A binder for this site on an ATP-dependent DNA helicase from Methanosarcina has to handle mixed chemistry. Greasy side chains, which favor burial, lie among charged groups and exposed backbone, which need polar partners to replace any water they lose.

The target sequence is: MGEKLGENELAIVKEISKDPKTTISELSQIVGISTTAIENNITKLKEKGILKRIGPDKGGYWELIQENGELNS

The starting binder, a 125-residue nanobody, is: QVQLVESGGGSVQAGGSLRLSCAASGSTLRILPMGWFRQAPGKEREGVAALQTLEGSTYYADSVKGRFTVSLDNAKNTVYLQMNSLKPEDTALYYCAASLIYSDDPLNPANYDYWGQGTQVTVSA

Here is the predicted structure of the unmutated complex.
Amino acid sequence: MGEKLGENELAIVKEISKDPKTTISELSQIVGISTTAIENNITKLKEKGILKRIGPDKGGYWELIQENGELNS
Amino acid sequence: QVQLVESGGGSVQAGGSLRLSCAASGSTLRILPMGWFRQAPGKEREGVAALQTLEGSTYYADSVKGRFTVSLDNAKNTVYLQMNSLKPEDTALYYCAASLIYSDDPLNPANYDYWGQGTQVTVSA
Repeated sequence: MGEKLGENELAIVKEISKDPKTTISELSQIVGISTTAIENNITKLKEKGILKRIGPDKGGYWELIQENGELNS
Repeated sequence: QVQLVESGGGSVQAGGSLRLSCAASGSTLRILPMGWFRQAPGKEREGVAALQTLEGSTYYADSVKGRFTVSLDNAKNTVYLQMNSLKPEDTALYYCAASLIYSDDPLNPANYDYWGQGTQVTVSA
């Protein structure tokens, strides 16, 4: 089955998939939660291996990543 | 980028079963919806079954509900379509599709950027 995500984690993934260059501030406005809460959800997504930041805070972008079929060891 | 390879098609008699497989490769970016589509001669391509890889939600065309099951093996980046109680009207070329963009309407073929070559399913009376 798919991974278990909270509503805010899923909302962030949806927005990032449509706009990989979105910012914490923009995500806060779109999702309707504080920037601190956005950052906490992003940390969870990174810990789950779903999200990666590419480049600097300004001028960088997000990647939604998929493990390449490796088995857990 | 994303490459999709279908397998498992073939010919069966009505009432039979087939299991289609679609292996995805060629990108480290996460595929968000994956779906199965079909096209019979002279008809438009239609959504059959789809799933959202992150939360596991599944979607089915009314014509296949209760007979077909879509599932995902994350470890192999492979989606399956188990087709039971097959009918002659299920005869079609079946395509696997994928997108890197989330869609709330994953049975709509317009929401998909990557397509396999298709695998033929033929159901005889």

Every structure and binding outcome here is computed, and none comes from measurement. Residues are numbered sequentially along each chain, not by an antibody scheme.

At the start, the binder's CDR1 loop runs along target Leu64 to Gln66, CDR2 meets a hydrophobic patch around target Leu5 and Val13, and CDR3 lies against the helix bearing target Lys14. Each trial modifies the reference, the best design so far.

Trial 1 combines L54V, L100T and I101N. In CDR2, Leu54 packs against target Leu5, Val13 and Ile50 and shares a backbone hydrogen bond with Glu3, while CDR3's Leu100 and Ile101 only graze the helix near target Ser17. With these changes, contact with the target is predicted to weaken greatly. No reliable pose emerges. Valine may be too short for the patch, but the two polar substitutions could matter as much.

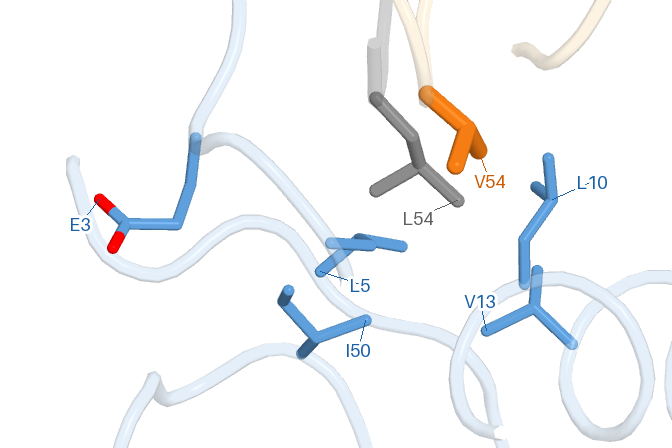
L54V is shown with target Leu5, Val13 and Ile50, with the old side chain gray, the new one orange and the target's residues blue. Dashes in these pictures mark polar contacts in a single prediction; some don't hold up in repeat predictions, and the text doesn't count them.

Trial 2 applies T28Y, L54I and L100F. CDR1's Thr28 holds target Gln66 backbone to backbone, and the two leucines sit as just described. This binder is expected to bind more avidly, and it becomes the reference. Tyr28 keeps the backbone bond and adds packing on target Leu71. Ile54 retains target Leu5 and Ile50 but loses Val13 and Glu3, Phe100 remains peripheral, and binder Asp104 loses its salt bridge to target Lys14. The added aromatic packing plausibly outweighs these losses, though no change is tested alone.

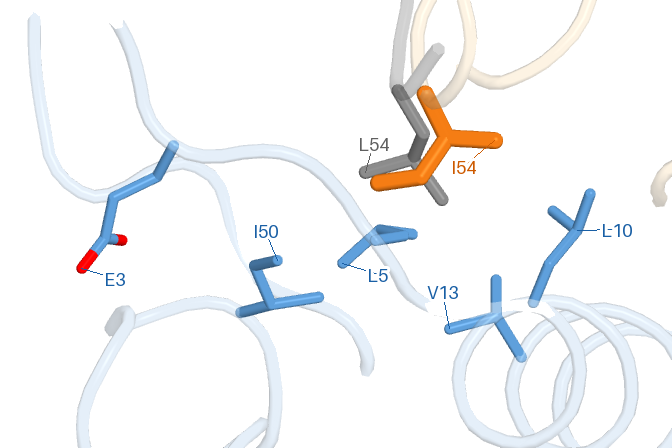
L54I is shown with target Leu5, Val13 and Ile50.

Trial 3 tries Y28R, I54S and I101N, replacing the ring on target Leu71, the side chain on target Leu5 and Ile50, and a light touch on target Ser17 and Lys18. The set makes for a far worse predicted binder. Its placement is uncertain, but three hydrophobic side chains have become polar or charged, which probably leaves less to gain from burial.

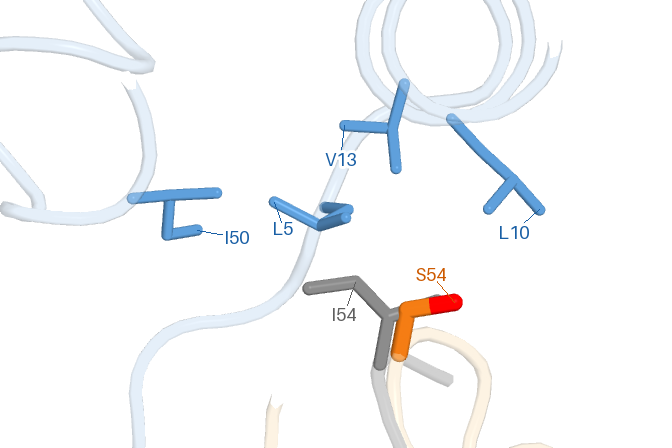
I54S, laid onto the earlier pose, is shown with target Leu5, Val13 and Ile50.

Trial 4 pairs I31P with E55L. Ile31 in CDR1 brushes target Gln66, and Glu55 in CDR2 rests on target Leu10. Computed binding drops steeply, and the complex has no dependable arrangement. Proline lacks an amide hydrogen and restricts the backbone, so it may distort CDR1, although the leucine cannot be cleared of blame.

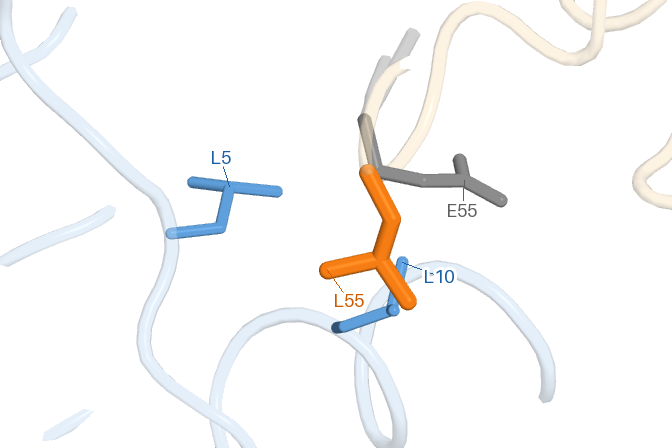
E55L, laid onto the earlier pose, is shown with target Leu5 and Leu10.

Trial 5 introduces Y28T, R30I and I101H. Besides Tyr28 on target Leu71 and the lightly engaged Ile101, this replaces Arg30, which packs along target Leu64 to Gln66 and hydrogen-bonds to the backbone of Leu64 and Ile65. The predicted call is sharply reduced binding. There is no trustworthy pose to inspect, but shrinking two CDR1 contact residues at once may loosen that loop's hold.

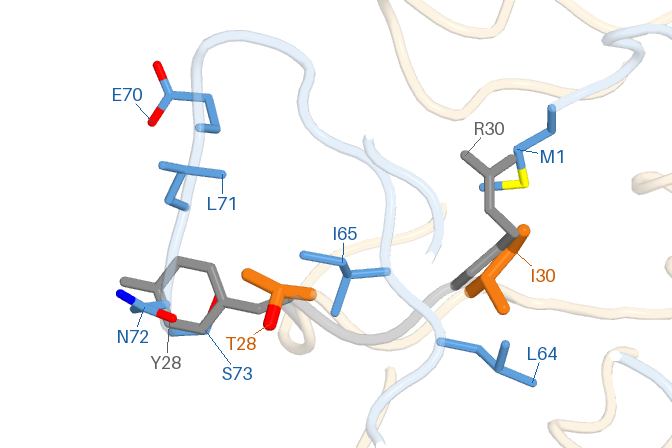
R30I and Y28T are shown with target Leu64, Ile65 and Leu71.

Trial 6 makes Y28F, R30S and F100Y. Tyr28 and Arg30 line the target's segment from Leu64 to Leu71, while Phe100 skims target Ser17. The changes are predicted to render the binder far less potent, with no settled position on the target. The aromatic swaps only remove or add a hydroxyl, so serine's short reach at position 30 is a reasonable, unproven suspect.

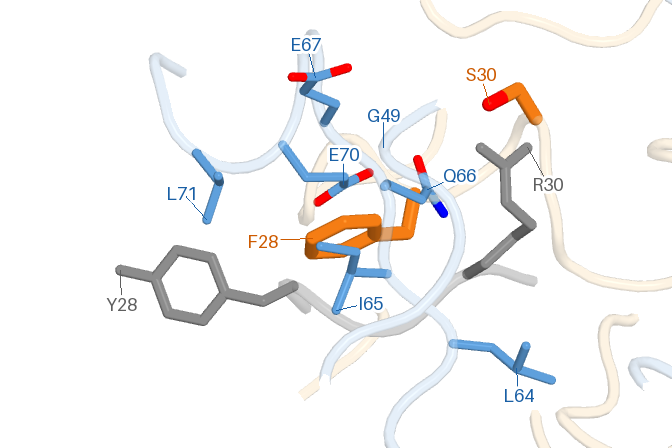
R30S and Y28F, laid onto the earlier pose, are shown with target Leu64, Ile65, Gln66 and Leu71.

Trial 7 brings I31L, I101H and D104R to positions that only brush the target, at Gln66, at Ser17 and Lys18, and at Lys14 respectively. Modelled contact weakens severely, leaving no credible pose. Arginine may be repelled by target Lys14, and the isoleucines may help shape their loops, but such faint contacts do not explain the size of the loss.

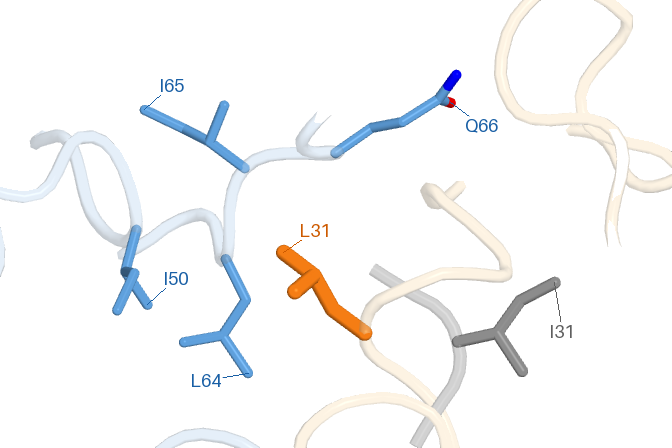
I31L is shown with target Ile50, Leu64, Ile65 and Gln66.

Trial 8 combines Y28T, M34R and I101E. Tyr28 engages target Gln66 and Leu71, Met34 has no consistent target contact, and Ile101 sits lightly by target Ser17 and Lys18. This binder should bind much less avidly, by prediction. The pose shifts, and neither Thr28 nor Arg34 holds the target, while Glu101 just reaches Ser17. Gains elsewhere, including the return of binder Asp104's salt bridge, do not compensate. Position 34 usually points into a nanobody's core, where a charge could disturb the fold beneath CDR1.

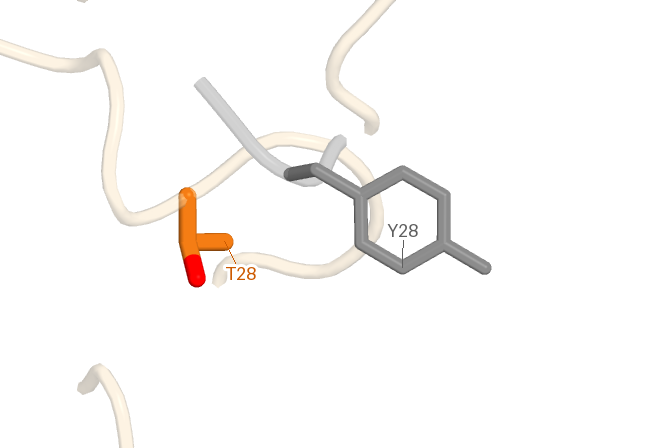
Y28T is shown with the old binder laid onto the new pose, with no target residue close enough to draw.

Trial 9 applies S27Y, L29F and I101V. In CDR1, Ser27 grazes target Glu70, and Leu29 packs on target Glu63 and bonds through its backbone to Gln66. Ile101 is still at the margin. The result is a much poorer predicted binder. In a shifted pose, Tyr27 packs on target Gln66 and Phe29 stays on Glu63, but Gln66 loses its hydrogen bonds to binder position 29 and framework Asn77. The new packing may come at the expense of that polar network.

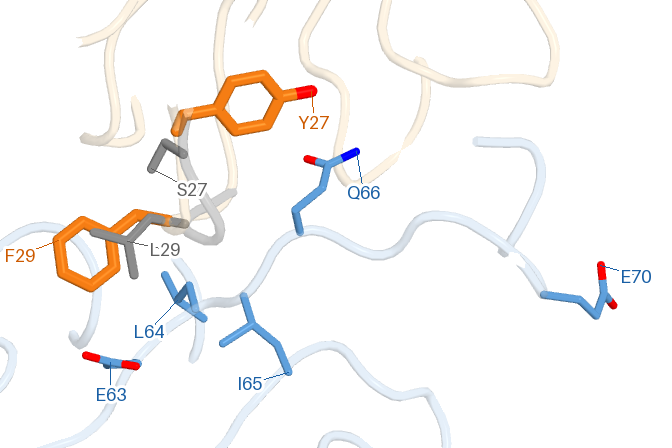
L29F and S27Y are shown with target Glu63, Gln66 and Glu70.

Trial 10 pairs I31S with I54Y, changing the residue beside target Gln66 and the one packed on target Leu5 and Ile50. Predicted binding falls a long way, and no convincing complex forms. Tyrosine may be too bulky for the patch, or serine may give CDR1 too little support.

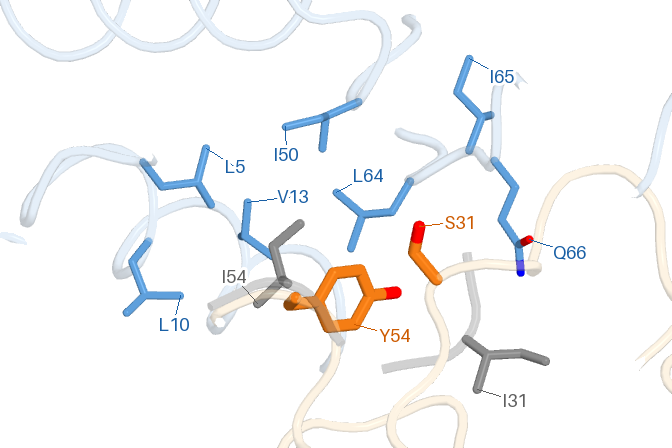
I54Y and I31S, laid onto the earlier pose, are shown with target Leu5, Ile50 and Gln66.

Trial 11 makes L29Y, R30L and I54L. Leu29 lies on target Glu63, Arg30 runs along target Leu64 to Gln66, and Ile54 covers target Leu5 and Ile50. The computed call is enhanced binding, so all three pass into the reference. The pose shifts, and Tyr29 both packs on Glu63 and hydrogen-bonds to it. Leu30 gives up the bond to Ile65 but keeps the backbone pairing with Leu64, and Leu54 spans target Leu5, Leu10 and Val13. Binder Ile31 gains a backbone bond to target Gln66, and Tyr28 now reaches target Glu63 and Ile65. The gain probably reflects better seating of both loops.

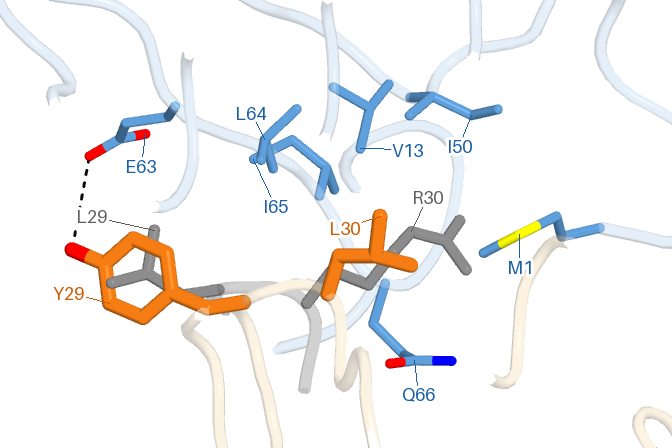
R30L and L29Y are shown with target Glu63, Leu64, Ile65 and Gln66.

Trial 12 tries S27I and F100L. Ser27 lightly touches target Gln66 and Leu71, and Phe100 does the same at target Ser17. The pair is expected to leave the binder far less potent, and its pose is unresolved. The contacts offer no explanation. Since the starting design accommodates Leu100, crowding of CDR1 by Ile27 is one guess.

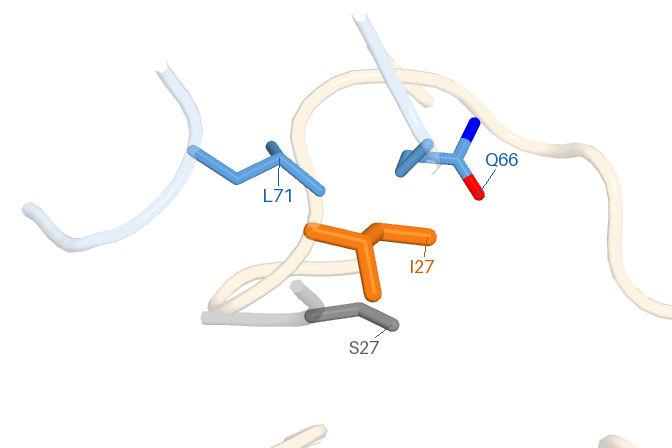
S27I, laid onto the earlier pose, is shown with target Gln66 and Leu71.

Trial 13 introduces Y28R, L30I and Y102F. Tyr28 hydrogen-bonds to target Glu63 and packs on Ile65 and Leu71, Leu30 lies on target Leu64 and Gln66, and CDR3's Tyr102 packs on target Lys14 with a backbone bond to Ser17. Contact is predicted to weaken. Arg28 keeps only the backbone bond to Gln66. Phe102 preserves tyrosine's contacts and Ile30 adds target Ile50 and Ile65, yet binder Ile31 loses its bond to Gln66 and Leu54 leaves target Leu5. Losing the ring at 28 is a likely contributor.

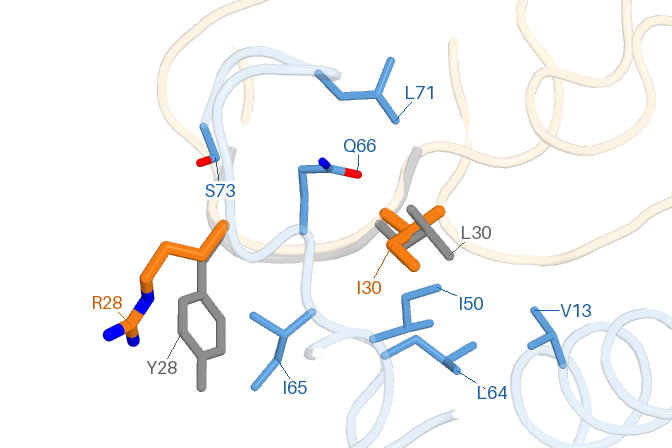
L30I and Y28R are shown with target Ile50, Leu64, Ile65 and Leu71.

Trial 14 pairs Y28N with L30I, replacing the same two CDR1 residues along target Glu63 to Gln66 and leaving Tyr102 alone. This binder is expected to bind less avidly than the reference. Asn28 is likewise reduced to its backbone bond, Ile30 again packs more widely, and Ile31 again loses its bond. A loss thus occurs without Y102F, but the missing tyrosine and isoleucine's branching near the backbone remain inseparable as causes.

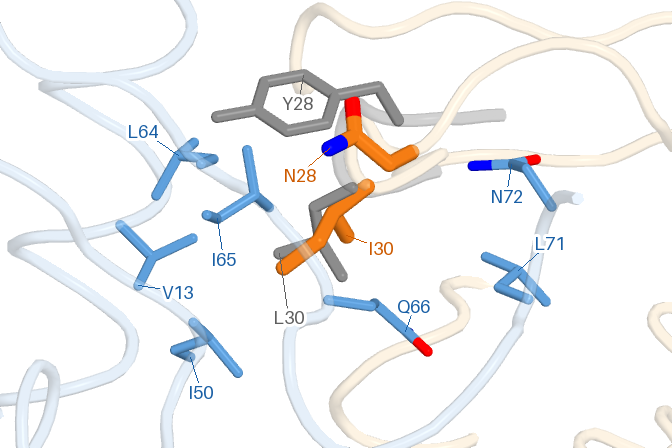
L30I and Y28N are shown with target Ile50, Leu64, Ile65 and Leu71.

Trial 15 combines L30Y, I31S and F100N. Leu30 and Ile31 make backbone bonds to target Leu64 and Gln66 respectively, and Phe100 skirts target Ser17. In the model this makes for a far worse binder with no clear pose. A large ring followed by a small polar residue may upset the backbone pairing, though Asn100 could also contribute.

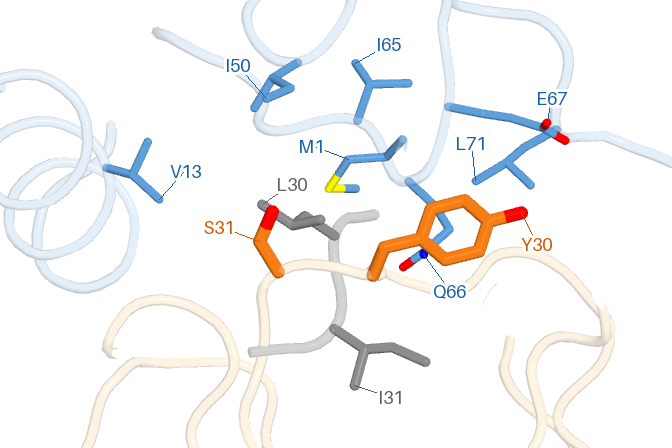
L30Y and I31S, laid onto the earlier pose, are shown with target Ile50, Ile65 and Gln66.

Trial 16 applies E55T and Y102W. Glu55 packs on target Leu10 and at this stage forms a salt bridge with Lys14, the lysine on which Tyr102 rests. Predicted binding rises, and both changes are kept. Thr55 stays on Leu10 without the salt bridge, and binder Leu54 loses touch with Leu10. Trp102 keeps the backbone bond to target Ser17 and spreads over Leu10, Lys14 and Lys18. Its broad indole probably suits the leucine and the lysines' hydrocarbon stems, although threonine may share the credit.

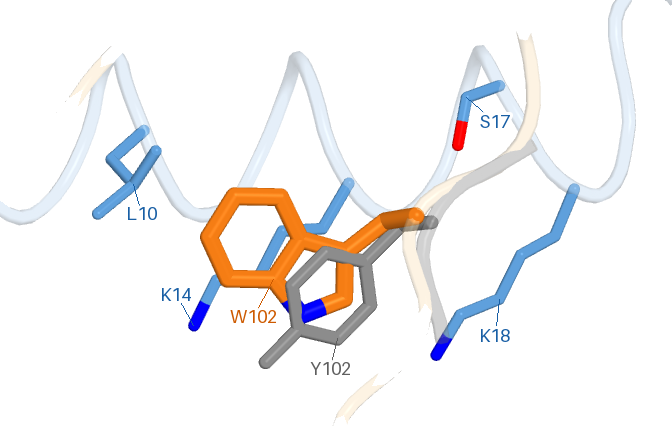
Y102W is shown with target Leu10, Lys14, Ser17 and Lys18.

This last reference is the best design overall, predicted to bind far better than the start and with a confidently modelled interface. It carries T28Y, L29Y, R30L, E55T, L100F and Y102W, with position 54 back at leucine.

Its sequence is: QVQLVESGGGSVQAGGSLRLSCAASGSYYLILPMGWFRQAPGKEREGVAALQTLTGSTYYADSVKGRFTVSLDNAKNTVYLQMNSLKPEDTALYYCAASFIWSDDPLNPANYDYWGQGTQVTVSA

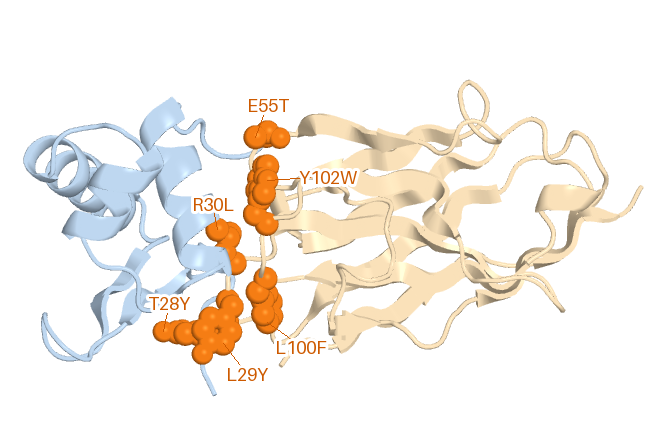
The final complex is shown with the target pale blue, the binder pale orange and the side chains that differ from the start as orange spheres.

The predictions favor a CDR1 that pairs its backbone with target Leu64 and Gln66, supported by framework Asn77. They favor tyrosine at 28, which finally hydrogen-bonds to target Lys52 and Glu63 and packs on Ile65, followed by tyrosine at 29 against Glu63, leucine at 30 and isoleucine at 31. In CDR2 they favor a medium aliphatic side chain at 54 for target Leu5 and Val13, with threonine at 55 on Leu10. In CDR3 they favor tryptophan at 102 across the helix and isoleucine at 101 against target Lys18. The salt bridges to target Lys14 appear dispensable.

The predictions disfavor designs that remove Tyr28, enlarge Ser27, put a charge at 34, replace Ile31 or Ile101, or make position 54 small or aromatic. Because these changes always come with others, each is a caution rather than an isolated effect.